# Minibinder design against a putative thioesterase from Prevotellaceae

Target sequence: MKKIINPYLGKKGYKCICCSPDNPIGLHLQFWEEGDEVLTKWSPSENYQGWVDTLHGGVIAMLMDEVAGWVVNRKLQTAGMTTRLDVKYRQPVMTTEPLITIKGHISAQRRNIVTIHLTLENAKSEICDEADATYFTFGPERAKEMGFDGCAVEGEE

Starting binder sequence: QDISDMSYDEIIAALRRLIAIAEDDDSSFEELQEAFAIAVDFVDVMQRILDENDDDDDEEVDRVYNYFAEAFEAAFHAIFRHRRQ

Backbone model:
Amino acid sequence: MKKIINPYLGKKGYKCICCSPDNPIGLHLQFWEEGDEVLTKWSPSENYQGWVDTLHGGVIAMLMDEVAGWVVNRKLQTAGMTTRLDVKYRQPVMTTEPLITIKGHISAQRRNIVTIHLTLENAKSEICDEADATYFTFGPERAKEMGFDGCAVEGEE
Amino acid sequence: QDISDMSYDEIIAALRRLIAIAEDDDSSFEELQEAFAIAVDFVDVMQRILDENDDDDDEEVDRVYNYFAEAFEAAFHAIFRHRRQ
Repeated sequence: MKKIINPYLGKKGYKCICCSPDNPIGLHLQFWEEGDEVLTKWSPSENYQGWVDTLHGGVIAMLMDEVAGWVVNRKLQTAGMTTRLDVKYRQPVMTTEPLITIKGHISAQRRNIVTIHLTLENAKSEICDEADATYFTFGPERAKEMGFDGCAVEGEE
Repeated sequence: QDISDMSYDEIIAALRRLIAIAEDDDSSFEELQEAFAIAVDFVDVMQRILDENDDDDDEEVDRVYNYFAEAFEAAFHAIFRHRRQ
């Protein structure tokens, strides 16, 4: 498992709620690559509940979308835009989970339209949620205009 | 007209109109937002066309898709540049 280097650090205006270390209310997520997958790990808390003791479904969707964007950055070395996110909530995720794992991989790619399949696993490795994200990806010049200039892992620089 | 009922020629005509809006320096932000929303609606149509022709070197599929990709990128970047001015 190789740690992905955050390519957005120091970019003007970068305060992503999921991954920016400079967002004071953010989740400060970090990401890893393992085979075909990109993943993050996160410990929820009662501050992120929807119903009492359960993780908010919108927070789950936000985590899913974030991992999908990092799959595009790392696997396709470009930026993209989410055009659709379809989440299936199979079982509750408790805010007391010690650690959850969100994983994503490219499941289909036709031209600039990319589908990413995502899962959220609890600490027992049970799949609690699944999603499919659809991305439109940009060429490298357009991605640079958006602030993306590459996505490496530690040791690859 | 419902997007799902459009012929390839009708799709291309619609996409060319979106490109014209996106490339017109006089387009309002509202016009750019509307053009982009329409381009996003075509994503599902393009996925369906590509899925139906995944083993095919159909030049008309290529032509339709290339107009879609151009419209999507042009509309998105026109909005992006407008916001950063």

All structures and binding outcomes here were computed, and none was checked by experiment.

## Helices 2 and 3 against the target's strands

The binder with V43L+L50N+F68Y was predicted to fall far short of the starting design. In helix 2, V43 had rested on the target's T83 and L50 on its R110 and R111, while F68 in helix 3 had covered the target's I113 and F136. The mutant could not be placed reliably on the target. Added bulk or polarity may have disturbed these nonpolar contacts, but no single replacement could be blamed.

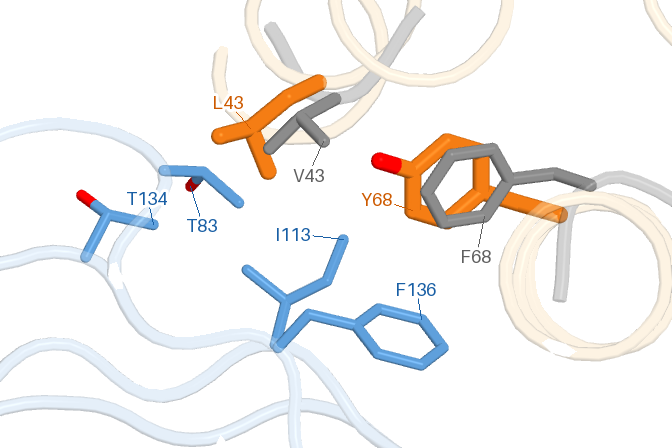
V43L and F68Y near target T83, I113, T134 and F136, with old side chains in gray, new ones in orange and target residues in blue. Each close-up shows one of several predicted models, with close polar atoms joined by dashes; the text counts only contacts that most of the models share.

With M46L, the modelled association with the target seemed to deteriorate sharply. M46 in helix 2 had only grazed the target's I113, and leucine packed against it. However, binder Y65 left I113 and leaned on the target's N112, and binder D51 and D54 lost their salt bridges to the target's R110. The branched side chain may have shifted the helices, costing more than it gained.

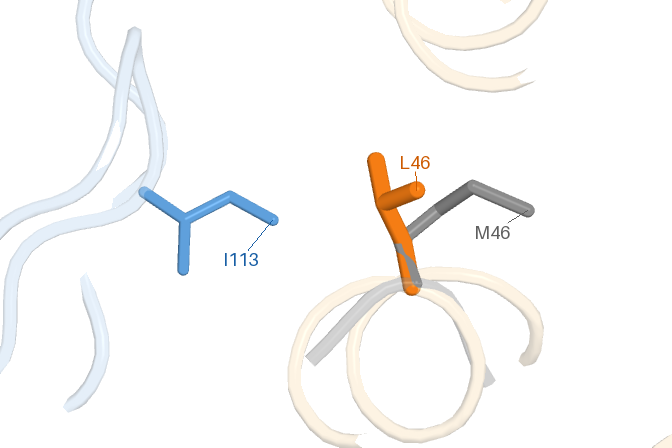
M46L beside target I113.

The M46Q+F76R+R81N mutant might well bind far less tightly than the starting design, according to the prediction, and no dependable binding mode emerged. Besides the light touch of M46 on the target's I113, it altered two helix 3 residues: F76, which had lain against the target's M81, F138 and M146, and R81, which had sat near the like charge of the target's R142. Putting arginine into that hydrophobic patch was a plausible cause, though it was never tested alone.

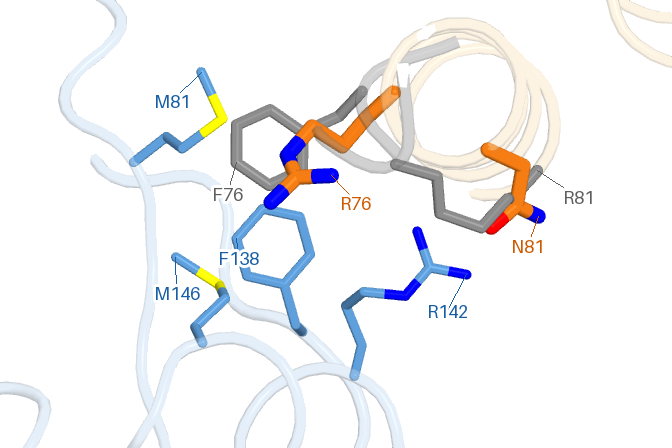
F76R and R81N with target M81, F138, R142 and M146.

Versus the starting design, Q47F+E73A+F80A was probably the weaker binder in the model. Phenylalanine at 47 in helix 2 kept the contact with the target's I113 and reached its A108 and R110. In helix 3, A73 still touched the target's F138 and R142 but gave up the F136 contact and the salt bridge to R142, while A80 no longer reached M146. Binder D54 also lost its bridge to R110. Together, these losses may have outweighed the wider packing at 47.

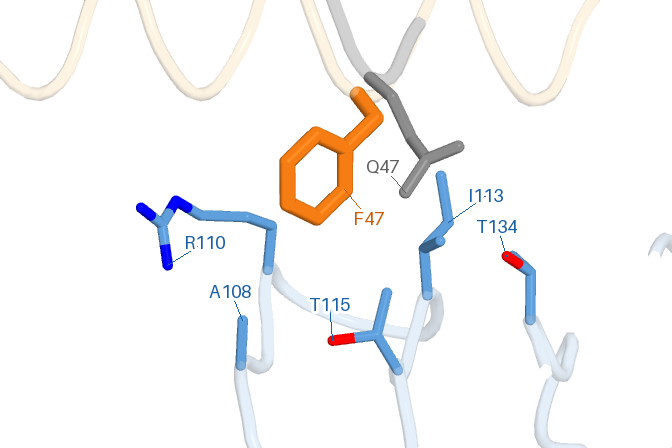
Q47F among target A108, R110, I113, T115 and T134.

## Around target M81, T83 and F136

Here F36L raised predicted binding, and the mutant became the best design so far. Leucine packed on the target's M81 from helix 2, just as phenylalanine had. Elsewhere, binder V40 gained a contact with the target's T83, and binder H77 formed a hydrogen bond to R142 while leaving M146. The smaller hydrophobic side chain may have let helix 2 settle closer to the target's strands.

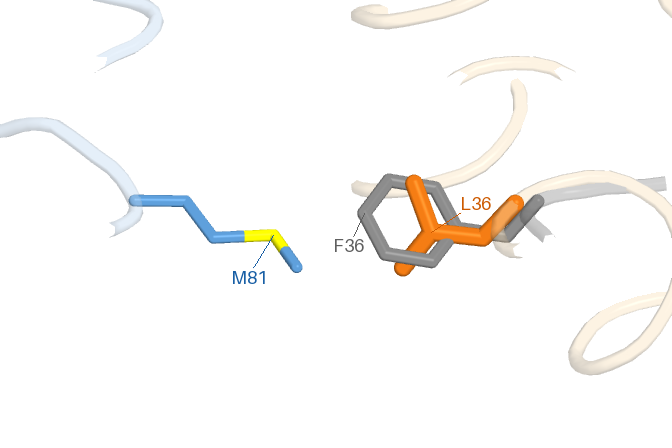
F36L next to target M81.

F72Y on the binder sent predicted binding far below that of the best design so far. F72 in helix 3 had touched the target's M81, T83, F136 and F138, and tyrosine kept all but M81. Binder L36 also came off M81, V40 off T83 and E73 off F136. The added hydroxyl probably fitted poorly in this largely nonpolar site, where it would be costly to bury without a partner.

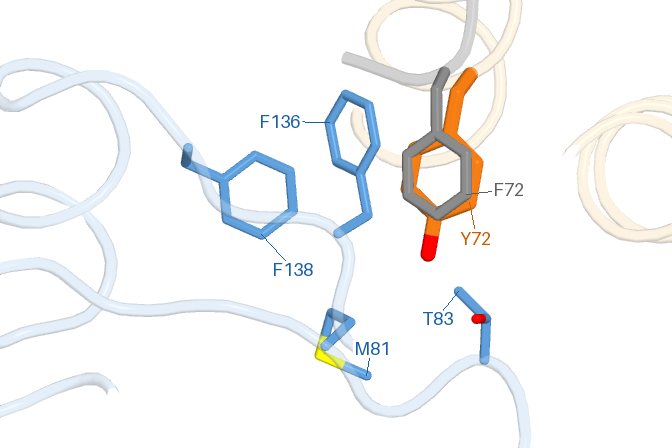
F72Y amid target M81, T83, F136 and F138.

The binder with F80R was predicted to match the best design so far and was not kept. At this point, either side chain at this helix 3 position only brushed the target's E145 and M146. With so little contact, even exchanging an aromatic ring for a charge apparently mattered little.

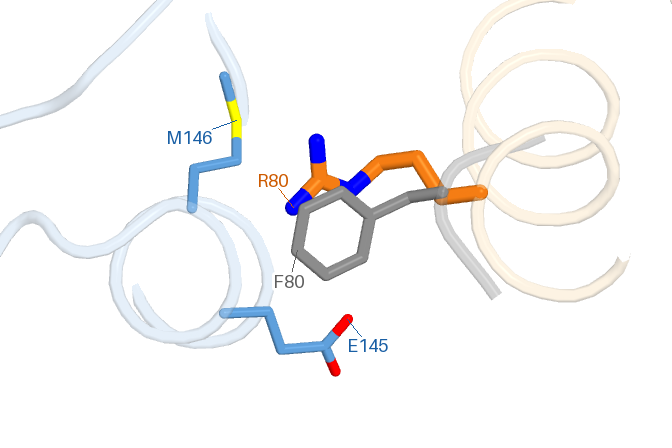
F80R near target E145 and M146.

With D44N, the computed association seemed to hold, and D44 stayed. Removing this helix 2 charge reduced a salt bridge with the target's R84 to a faint contact, while binder F80 gained packing on M146. Either the bridge contributed little, as is common for exposed ion pairs, or the new contact made up for it.

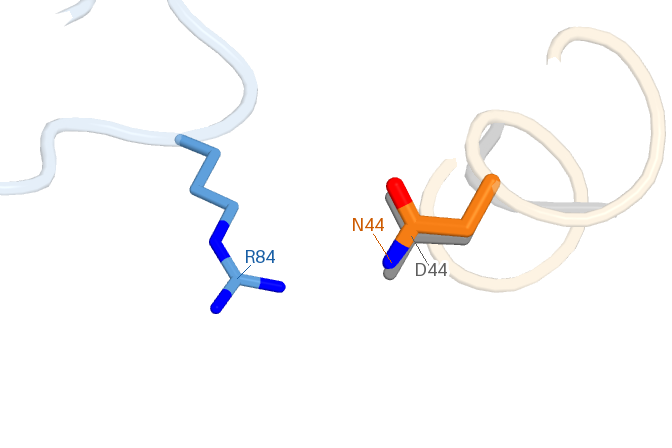
D44N opposite target R84.

Taken alone, A69I might well bind less tightly than the best design so far, by the prediction. Alanine in helix 3 had sat against the target's F136, whereas isoleucine touched N112 instead. This suggested that the spot against the ring suited a small side chain, and that a polar loop residue was a poor substitute partner.

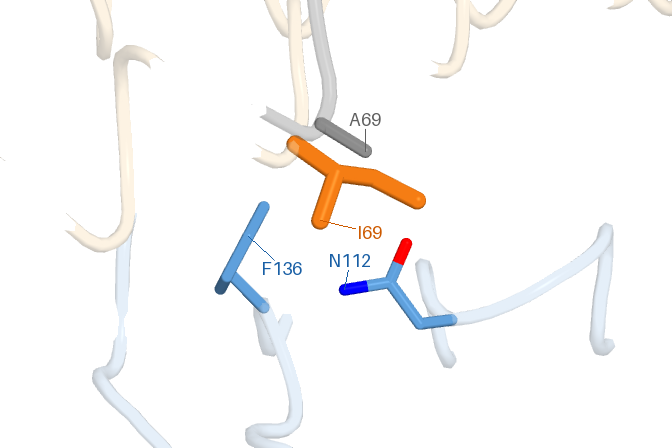
A69I with target N112 and F136.

## Helix 3, from the target's helix back to I113

Versus the best design so far, H77F was probably the stronger binder in the model, and it was carried forward alongside F36L. Histidine had packed against and hydrogen-bonded to the target's R142. Phenylalanine gave up that bond but spread across F138, R142, E145 and M146, and binder F80 now packed on E145 and M146 too. Broader coverage of this partly hydrophobic surface appeared to be worth more than the hydrogen bond.

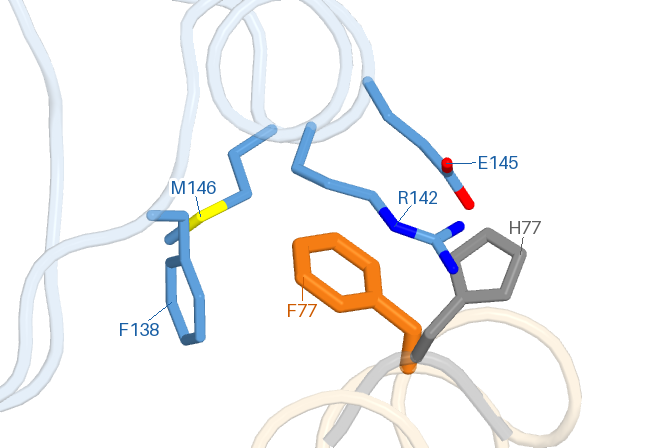
H77F against target F138, R142, E145 and M146.

Here R81D kept predicted binding steady and was not adopted. Arginine had been close to the like charge of the target's R142 but had also formed a salt bridge with E145. Aspartate escaped the first repulsion, only to lose the bridge and face E145 with a like charge. With both signs nearby on the target, neither charge seemed to have an advantage.

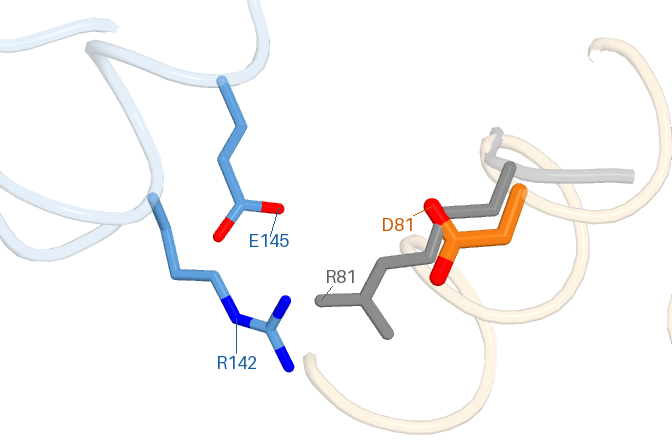
R81D near target R142 and E145.

F68L on the binder left predicted binding lower than in the best design so far. The ring had spanned the target's I113 and F136, but leucine made no lasting contact with the target. Although binder M46 gained packing on I113, V43 lost T83, L50 lost R111 and Y65 lost I113. Leucine was probably too small to fill the space and support its neighbors.

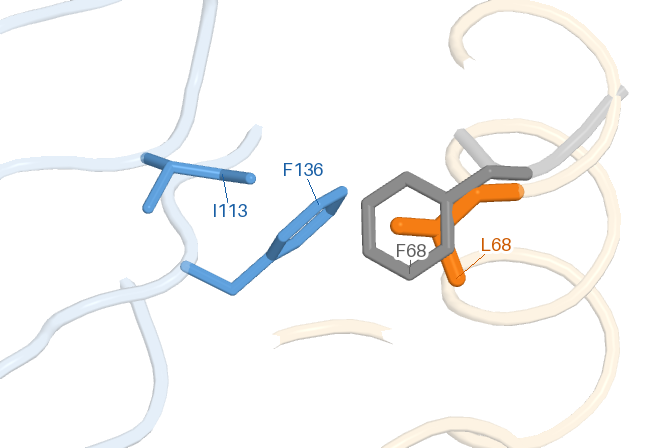
F68L with target I113 and F136.

## Outlying positions and the rim of the interface

The binder with E59P was expected to perform on a par with the best design so far and was set aside. Neither residue, early in helix 3, stayed in contact with the target. Proline is often tolerated near the start of a helix, which may explain the lack of effect.

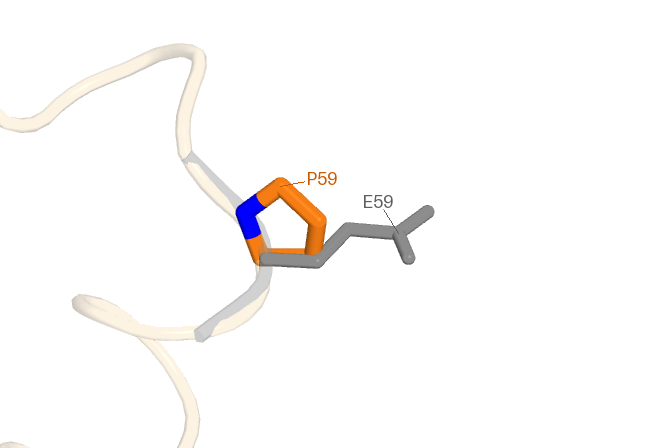
E59P, with no target residue close enough to be drawn.

With D26G, the modelled association seemed unchanged, so D26 remained. This binder loop position had no steady contact with the target before or after, and the extra flexibility of glycine apparently did not affect the interface.

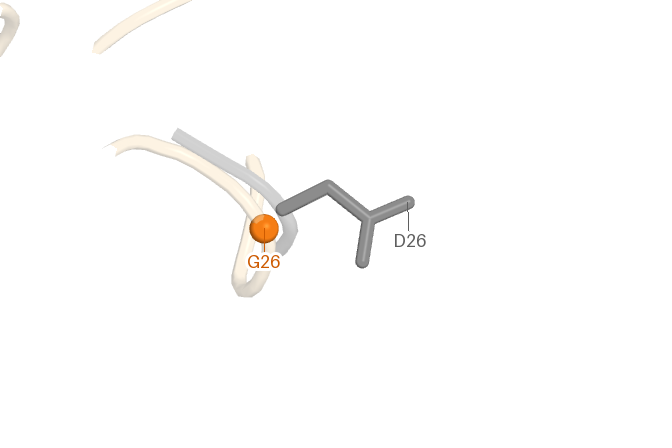
D26G, with no target residue near enough to show.

The Q47I+D62N+F80R mutant might well bind more tightly than the best design so far, according to the prediction, and all three replacements were kept. Isoleucine in helix 2 packed on the target's I113 as glutamine had, now as a hydrophobic partner. N62 in helix 3 exchanged a salt bridge with the target's R111 for a hydrogen bond, and R80 kept M146 but left E145. F80R alone had been neutral, although that was before H77F. A better match to I113 was one possible reason for the gain, but the credit could not be divided.

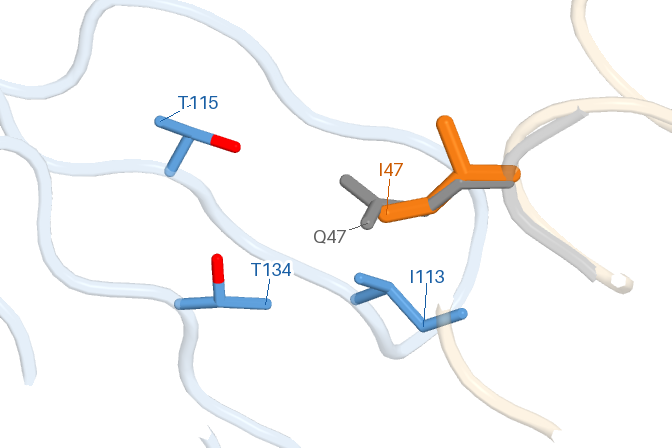
Q47I beside target I113, T115 and T134.

Versus the best design so far, D25P was probably an equally good binder in the model, and it was not retained. Neither aspartate nor proline in this binder loop held a contact with the target, so stiffening the backbone there seemed to make no difference.

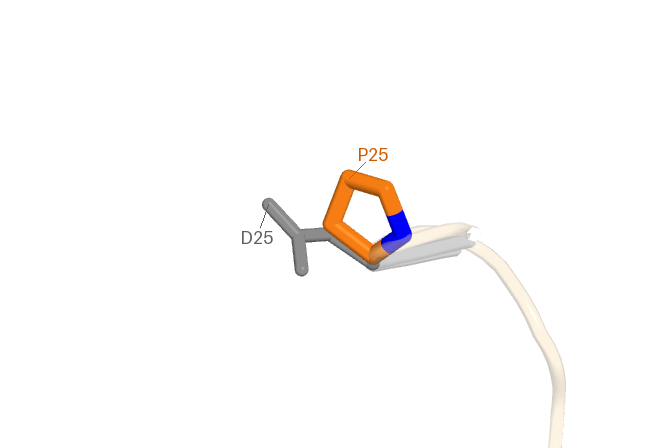
D25P, with no target residue within drawing range.

## What the target wants from a binder

The best design overall carried F36L+Q47I+D62N+H77F+F80R and was predicted to bind far better than the starting design.

Final binder sequence: QDISDMSYDEIIAALRRLIAIAEDDDSSFEELQEALAIAVDFVDVMIRILDENDDDDDEEVNRVYNYFAEAFEAAFFAIRRHRRQ

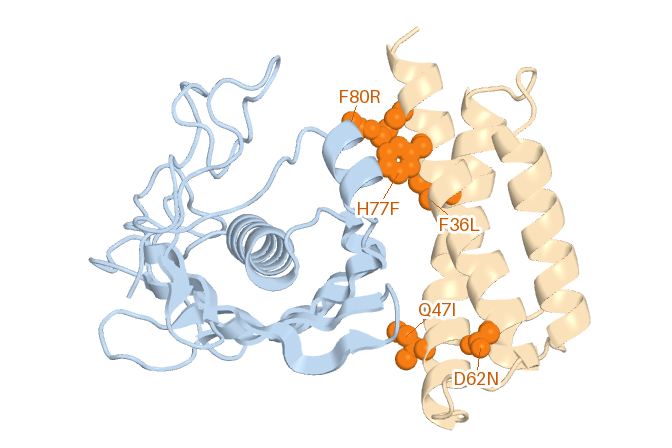
The whole final complex, with the target in pale blue, the binder in pale orange and the side chains that differ from the start as orange spheres.

The predictions favored a closely fitted hydrophobic face over the target's M81, T83, I113, F136, F138 and M146. On binder helix 3, phenylalanine did better than leucine at 68, tyrosine at 72 and histidine at 77, and alanine did better than isoleucine at 69. F76 also lay in this core, though it was never replaced alone. On helix 2, the predictions preferred leucine to phenylalanine at 36 and methionine to leucine at 46, with V40, V43, I47 and L50 completing the face.

At the rim, binder D51, N62 and E73 paired with the target's R110, R111 and R142, respectively, and Y65 hydrogen-bonded to N112. The models tolerated losing the charge at 44, reversing it at 81 and adding one at 80, while replacements at the outlying positions 25, 26 and 59 gained nothing. They argued against a hydroxyl at 72, extra bulk at 69, a smaller side chain at 68, and any new contact that came at the cost of several neighboring ones.